How does a small helical protein grip a surface that is part oily and part charged? The site considered here, on cob(I)yrinic acid a,c-diamide adenosyltransferase from a Candidatus Aenigmatarchaeota archaeon, sets loops bearing leucine and aromatic side chains beside helices bearing acidic and basic ones. A binder has to cover nonpolar surface without stranding charged groups away from water. All structures and binding outcomes described here come from computation, not measurement.

Target sequence, possibly one domain of the enzyme: MKPNIGAGDKGRTSLIGKNIDKTNLRISCIGNADELNAFLGLVRSRLSDDKRMTDINNALEKIQQDIFLIGSNLANIEYHKSIKKITMNHVKFLEDKLQLFEKELETLAKFILPGGTKTASLLHISRAVCRRLERNLHLLLKKGKIDESILSYVNRLSDLLFELARVVNKRSHVKEVEWVGRQ

Starting binder, 66 residues: SEKQEIMHEYAQELKDAGPDSEKIEEIAREVKKEFPSGSDVEEFLKIVRNKLPVQVYLIVKKVLEQ

The two are predicted to dock like this:
């Protein structure tokens, strides 16, 4: 059966549409990564010269390098075999930081509202942007091949950004507001 | 697998509980009873982390790792 005649015009348009959608998803993921990285730059500008936050600032700088690498991996996935790739070692860095910073925090007993200091609030914005990137990467993975390590990285990063917002608030002596729904 | 299907059913119960931290803890305790092994706990926590808000994950992790 020829996929193109009659149904082919609609099928060719559909195939072209799918290719455009996949390309648009990839471009959207690259743009989402760039947006996330810009917000992390803004977070770091507010951490600048705060000696209490040097370890967080250093971790975020490393993360910004990794996000730039994600953008490069997404842009060049088929053309540049020599480009460094995001690996599970990058994910392990995030996991190690999660474990380290968790030690400063009390166990979360109730939901909290995102907020606190301006820096913590920007970290929560960054987390939300990171979650949007993750959803778009899931869609891209379903439609084509991307390295699963990229998705794992972005997934773990959103958790770390939540945790860092809590750490920033704690080190700044700002209480987080609990969500007080009816339950 | 059948184990994974049951884990996804628990994840759906957690999703349906929404921000009800007491209900989330209750569901997590049931998961702990059914899947007490460390490897099962890790597998379930991966499912929760991937599908649910981080605050749900943190509460579930607390219960399962106690």
């Amino acid at each position: 059966m020829k996929p193109n005649i009659g149904a082919g015009d609609k099928g060719r348009t559909s195939l072209i549409g799918k290719n455009i959608d996949k390309t648009n998803l990839r471009i959207s993921c690259i743009g989402n990564a760039d947006e996330l990285n810009a917000f992390l730059g803004l977070v770091r500008s507010r951490l600048s010269d705060d000696k209490r936050m040097t370890d967080i600032n250093n971790a975020l700088e490393k993360i910004q390098q990794d996000i730039f690498l994600i953008g490069s991996n997404l842009a060049n996935i088929e053309y540049h075999k020599s480009i460094k790739k995001i690996t599970m070692n990058h994910v392990k860095f995030l996991e190690d930081k999660l474990q380290l910073f968790e030690k400063e925090l009390e166990t979360l007993a109730k939901f909290i509202l995102p907020g606190g200091t301006k820096t913590a609030s920007l970290l929560h914005i960054s987390r939300a942007v990171c979650r949007r990137l993750e959803r778009n990467l899931h869609l891209l993975l379903k439609k084509g091949k991307i390295d699963e390590s990229i998705l794992s990285y972005v997934n773990r990063l959103s958790d770390l950004l939540f945790e860092l917002a809590r750490v920033v608030n704690k080190r700044s002596h700002v209480k987080e507001v609990e969500w007080v729904g009816r339950q | 697998s059948e184990k994974q299907e049951i884990m996804h059913e628990y994840a759906q119960e957690l999703k349906d509980a929404g921000p009800d931290s007491e209900k989330i803890e209750e569901i997590a305790r049931e998961v702990k009873k059914e899947f007490p092994s460390g490897s099962d706990v890790e597998e379930f926590l991966k499912i929760v982390r991937n599908k649910l808000p981080v605050q749900v994950y943190l509460i579930v992790k607390k219960v399962l790792e106690q």

The starting binder has no reliably predicted position on the target. Each mutant is made from the best design so far and compared with it, and every mutation is in the binder.

Is the triple mutation G18->A, P19->D and D20->E bad news for binding?

Result: Yes, predicted binding suffers. These changes remove a flexible glycine and a rigid proline from a binder loop and add negative charge. Neither version settles on the target, so no contact explains the decline, and no single mutation can be blamed. The starting design stays.

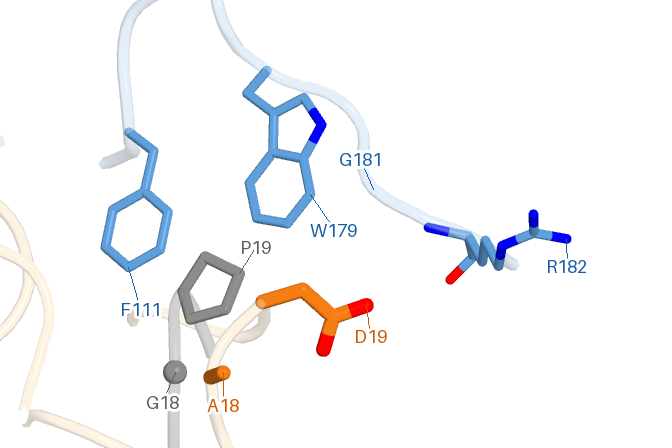
P19->D and G18->A near target F111, W179, G181 and R182, with old side chains in gray, new ones in orange and target residues in blue. The close-ups each come from a single predicted structure, whose polar contacts are dashed; a bond that most other predictions lack is treated as absent in the text.

Would the R49->M mutant bind more weakly or more strongly?

Result: More weakly, the prediction says. Methionine puts a flexible, uncharged chain in place of arginine in the binder's third helix. Placement is uncertain with either residue, which leaves the cause open. The mutation is dropped.

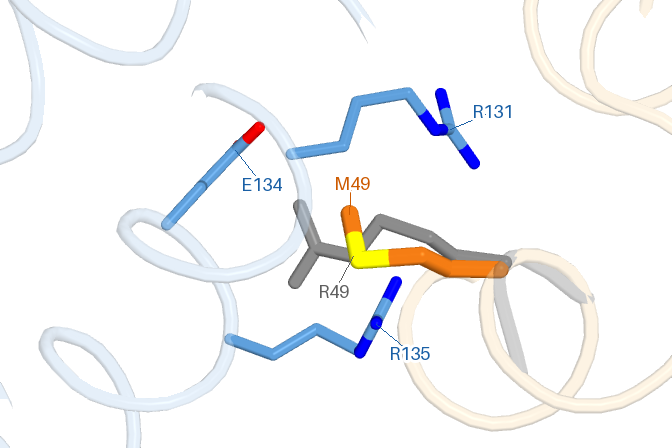
R49->M near target R131, E134 and R135, with the old binder overlaid on the new pose.

Is binding preserved, improved or reduced following Q55->Y?

Result: Reduced, as modelled. A bulky aromatic ring replaces an amide in the binder's fourth helix. The binder still lacks a dependable pose, so there are no contacts to interpret. Q55 stays.

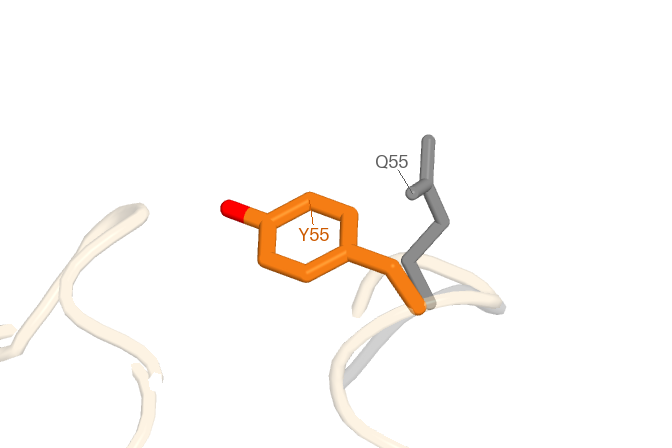
Q55->Y, with the old binder overlaid on the new pose and no target residue close enough to draw.

Does combining S21->E, V54->I and Q55->Y spell trouble for binding?

Result: Yes, binding is predicted to weaken. The tyrosine now comes with an acid in the second helix and a slightly larger branched side chain in the fourth. These additions neither rescue it nor produce a clear binding mode, and their separate effects are unknown. All three are discarded.

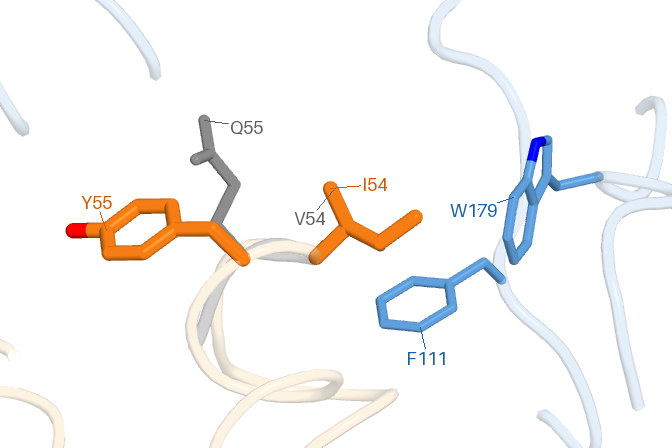
Q55->Y and V54->I near target F111 and W179, with the old binder overlaid on the new pose.

Weaker or stronger: where does R49->W leave binding?

Result: Weaker, by computation. Tryptophan offers a broad ring system for packing, but the binder remains without a trustworthy position. Both nonpolar replacements for its R49 have fared worse, for reasons these models cannot show. Arginine stays.

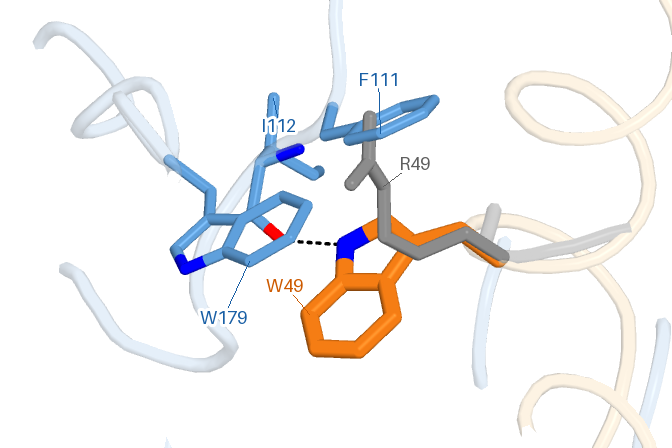
R49->W near target F111, I112 and W179, with the old binder overlaid on the new pose.

Does D20->F preserve, improve or reduce binding?

Result: It reduces predicted binding. A small acid in the binder's loop becomes an oily ring. Such a ring generally needs a surface to rest against, and with the pose unresolved before and after, none can be identified. D20 is retained.

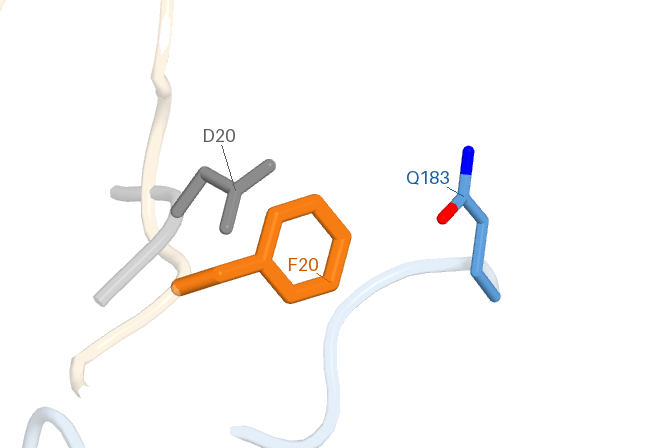
D20->F beside target Q183.

Is D20->N bad news for binding?

Result: No, the prediction is about neutral. Asparagine keeps the size of aspartate while removing its charge. The binder can now be placed, but N20 only grazes target F111, and so faint a contact seems to add little. The starting design remains the best design so far.

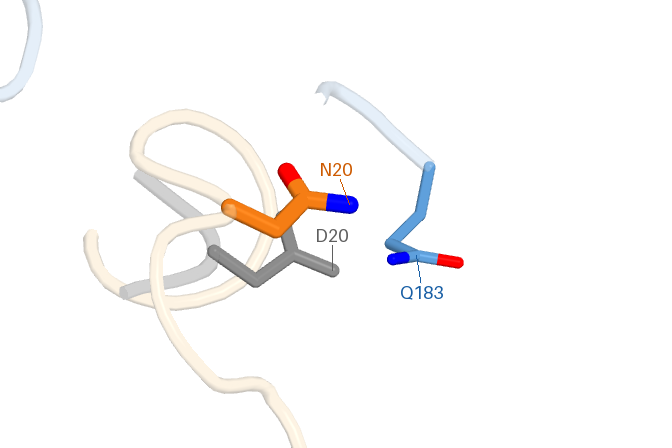
D20->N beside target Q183.

Would the P19->R mutant hold the target more weakly or more strongly?

Result: More strongly, according to the model. The proline version has no settled pose, whereas R19 in the binder's loop packs against target F111 and W179. Arginine suits aromatic neighbours, since its long chain can lie along a ring and its flat, positive tip is attracted to ring faces. That is a plausible source of the gain, though removing proline may also let the loop adjust. P19->R is carried forward.

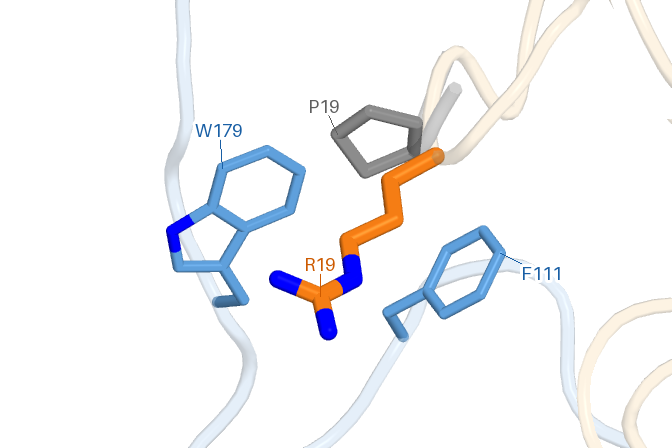
P19->R with target F111 and W179.

After R49->S, is binding preserved, improved or reduced?

Result: Reduced, in the prediction. Binder R49 packs against target R156, which brings two positive charges close together. Serine removes that repulsion but only brushes target N155 and D159, and binder K62 also loses its packing on target A109. The lost packing may cost more than the relief is worth. R49 stays.

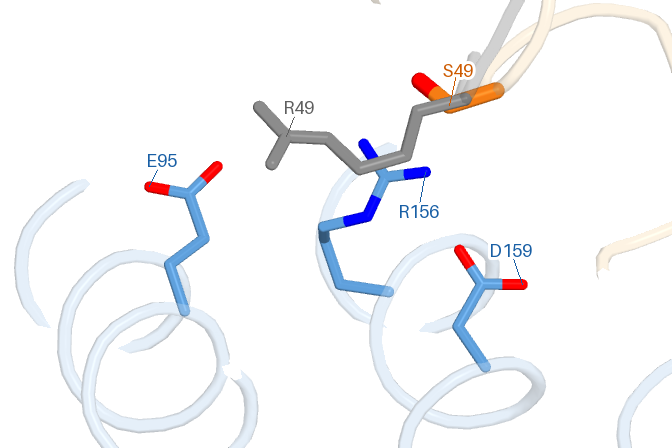
R49->S near target E95, R156 and D159.

Is L58->F a setback for binding?

Result: No, predicted binding rises. In the binder's fourth helix, L58 packs on target L108 and F162. Phenylalanine keeps both, extends to target E102, L105 and E163, and forms a main-chain hydrogen bond with the main chain of L108. The larger ring probably fills this space between loop and helices more completely.

The interface shifts around it. Binder R49 gains a salt bridge to target E163, and binder Y57 now packs against and hydrogen-bonds to target E102, while binder I59 loses contact with target A109. The benefit may therefore include a better seating of the whole binder. L58->F joins P19->R in the best design so far.

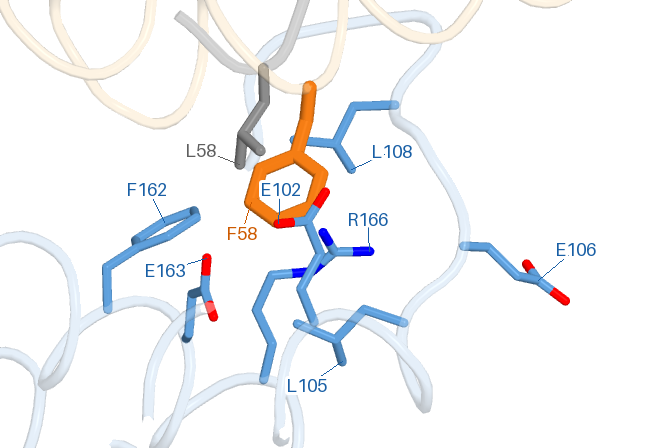
L58->F among target E102, L105, E106, L108, F162, E163 and R166.

Would the K62->H mutant be the weaker binder or the stronger?

Result: Probably neither, as the two are predicted to be roughly equal. Near the end of the binder's fourth helix, K62 packs on target T107 and A109. Histidine keeps these contacts, adds packing on L108 and hydrogen-bonds to T107. The extra contacts bring no clear gain, and the mutation is not adopted here.

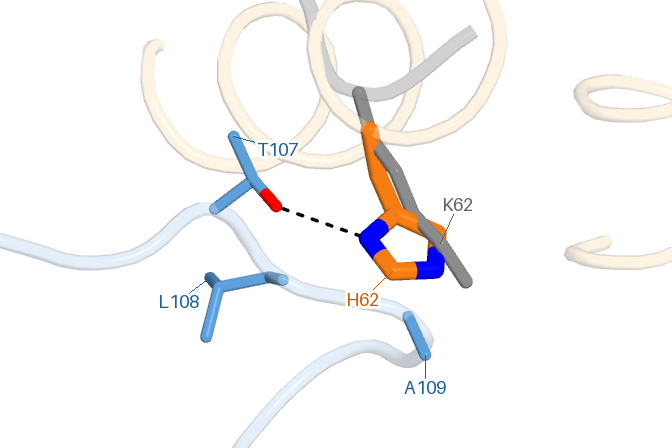
K62->H with target T107, L108 and A109.

Does R49->Q leave binding preserved, improved or reduced?

Result: Greatly reduced, as computed. In the best design so far, binder R49 packs on target L98 and forms salt bridges with E102 and E163. Glutamine is polar but shorter and uncharged, and with it the binder no longer has a credible pose. Arginine's reach and charge appear to help anchor this arrangement, so it stays.

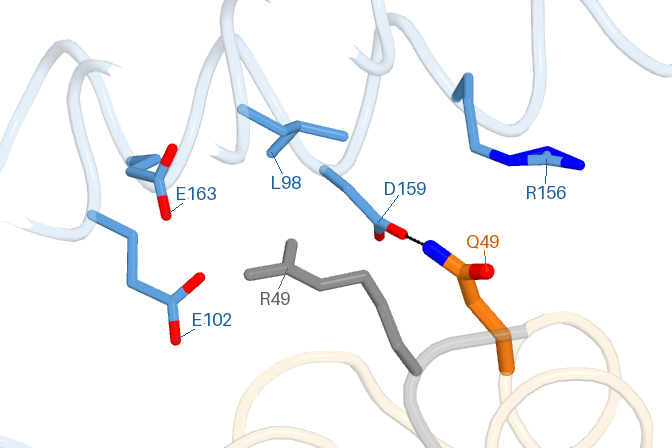
R49->Q near target L98, E102, R156, D159 and E163.

Is Y57->F bad news for binding?

Result: Yes, predicted binding suffers badly. Y57, in the binder's fourth helix, packs on target E102 and hydrogen-bonds to it. Phenylalanine lacks only the hydroxyl, yet the binder's placement becomes uncertain. The likely lesson is that a ring lying against this carboxylate needs to offer it a hydrogen bond too. Y57 is kept.

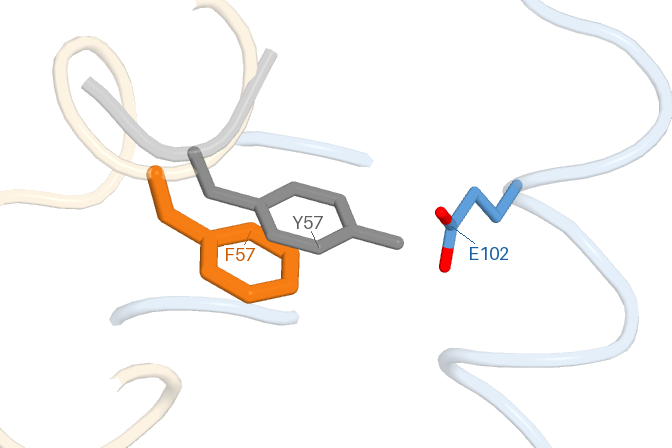
Y57->F beside target E102.

Would E22->H make binding weaker or stronger?

Result: Neither, with little predicted difference. E22, in the binder's second helix, makes only glancing contact with target Q183, and histidine finds no lasting partner. A position on the fringe of the interface presumably has little to lose. E22 remains.

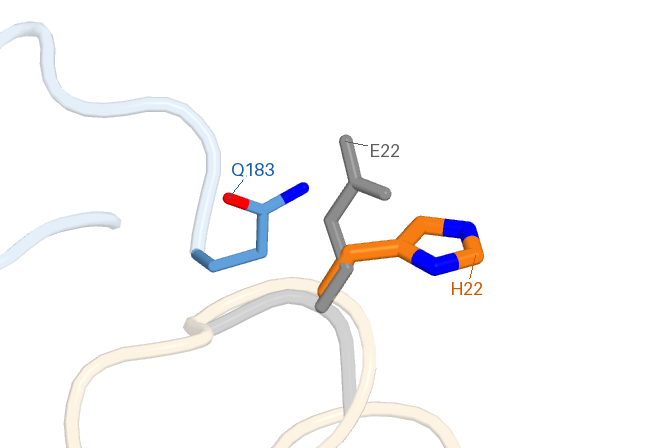
E22->H near target Q183.

Is binding preserved, improved or reduced with N50->D?

Result: Preserved, in the model. N50, in the binder's third helix, hydrogen-bonds to target R156, and aspartate turns that link into a salt bridge. The stronger attraction may be offset by the cost of drawing a charged group away from water. With no clear advantage, the mutation is left behind.

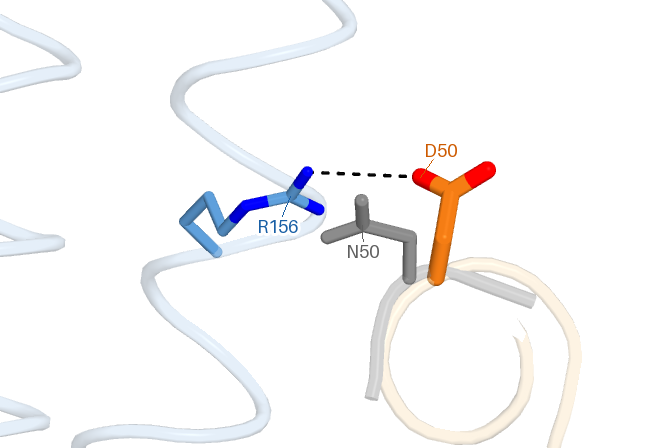
N50->D with target R156.

Does R19->Y hurt binding?

Result: Yes, the predicted loss is large. Binder R19 rests on target F111 and W179. Tyrosine might seem a natural partner for those rings, but the mutant has no well-defined pose. Arginine's positive charge, its flexible reach or both probably supply something that neither tyrosine nor the original proline can. R19 stays.

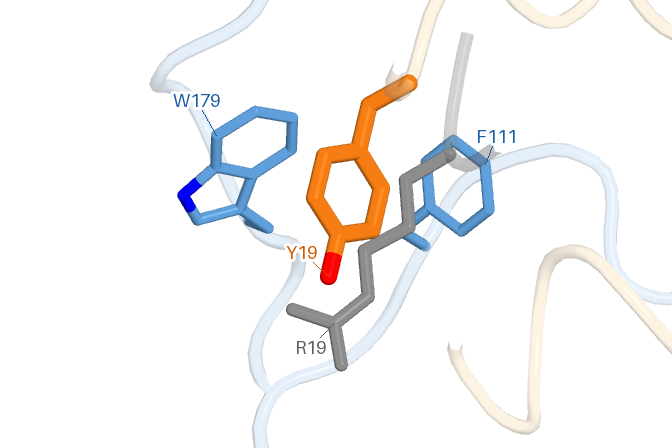
R19->Y near target F111 and W179.

Would a mutant carrying E13->R, E25->H and K62->H bind more weakly or more strongly?

Result: More strongly, by prediction. In the binder's second helix, E25 only skims target A109, whereas H25 hydrogen-bonds to its backbone. Histidine can donate a hydrogen bond to a backbone carbonyl, which a charged glutamate cannot. H62 again hydrogen-bonds to target T107 and packs on T107, L108 and A109, and binder I59 regains its contact with A109. Position 13, in the first helix, has no persistent target contact with either residue.

Because K62->H alone is about neutral, the gain probably involves at least one of the other mutations. The new bond from H25 is a candidate, but the shift in overall charge could also matter, and neither mutation is tested alone. All three are carried forward.

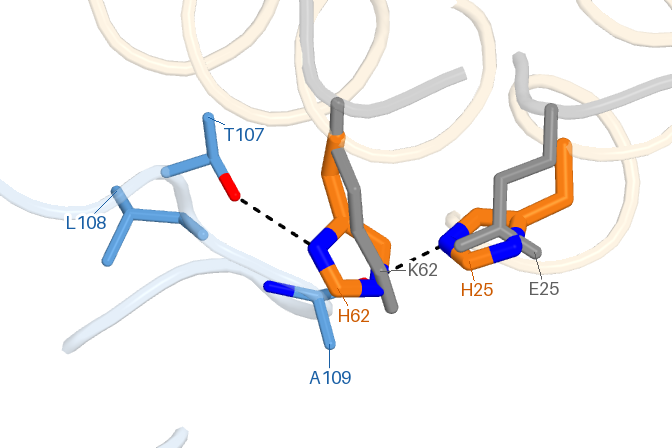
K62->H and E25->H with target T107, L108 and A109.

On this background, is binding preserved, improved or reduced following R49->Q?

Result: Reduced, the model predicts. The salt bridge from binder R49 to target E102 becomes a hydrogen bond from glutamine, and binder I59 loses its packing on target A109. The pose survives this time, perhaps because the target loop is better held, but a neutral amide still seems a poorer partner for this acid. R49 stays.

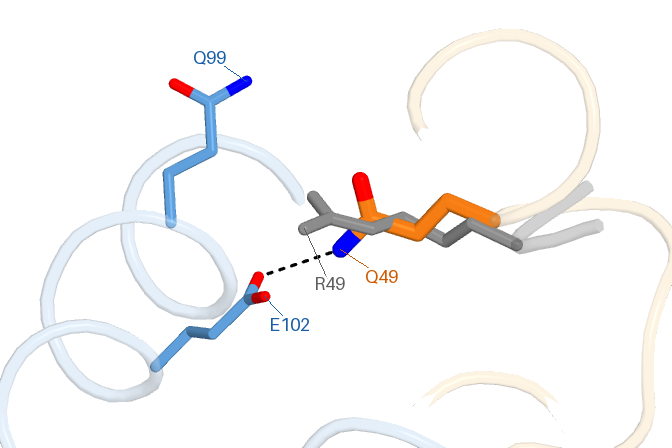
R49->Q with target Q99 and E102.

The best design overall carries E13->R, P19->R, E25->H, L58->F and K62->H. Its predicted binding is far better than that of the start, and its interface is modelled with confidence.

Final binder: SEKQEIMHEYAQRLKDAGRDSEKIHEIAREVKKEFPSGSDVEEFLKIVRNKLPVQVYFIVKHVLEQ

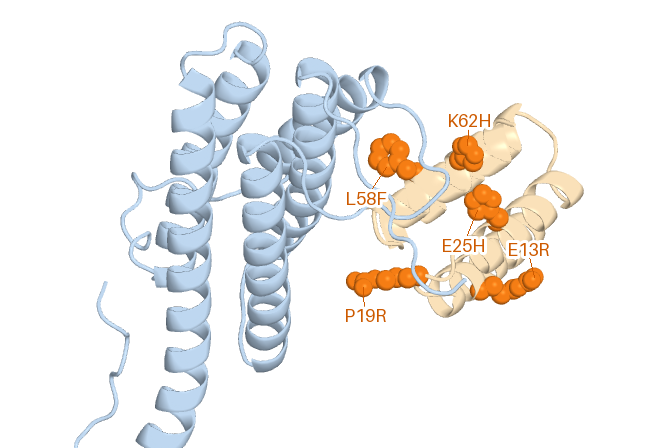
The whole final complex, with the target in pale blue, the binder in pale orange and side chains that differ from the start as orange spheres.

So what does this target want from a binder? The predictions favor close packing along the target loop from L105 to I112 and against nearby F162, mostly from the binder's fourth helix. Binder position 58 does better with phenylalanine than leucine, reaching target L105, L108 and F162. Around it, binder V54 meets target D159 and F162, V56 and I24 meet F111, and I59 lies along L108 to F111. These supporting contacts come from the final model and are not individually tested. At target F111 and W179, the favored partner is arginine at binder position 19.

The predictions also favor meeting the site's polar groups. Target E102 takes salt bridges from binder R49 and K61 and a hydrogen bond from Y57. Along the target loop, binder Q55 bonds to the backbone of I112, H25 to the backbone of A109, and H62 to T107, although the two histidines show a benefit only in combination with E13->R.

The changes to avoid are removing the hydroxyl of binder Y57, putting tyrosine at 19, and replacing R49, where methionine, tryptophan, serine and glutamine all lower predicted binding. Tyrosine at 55 and phenylalanine at 20 are also disfavored, though both are tried only before the binder has a settled pose. Histidine at 22 and aspartate at 50 make little predicted difference, so the predictions favor attending first to the aromatic patch, the loop and E102.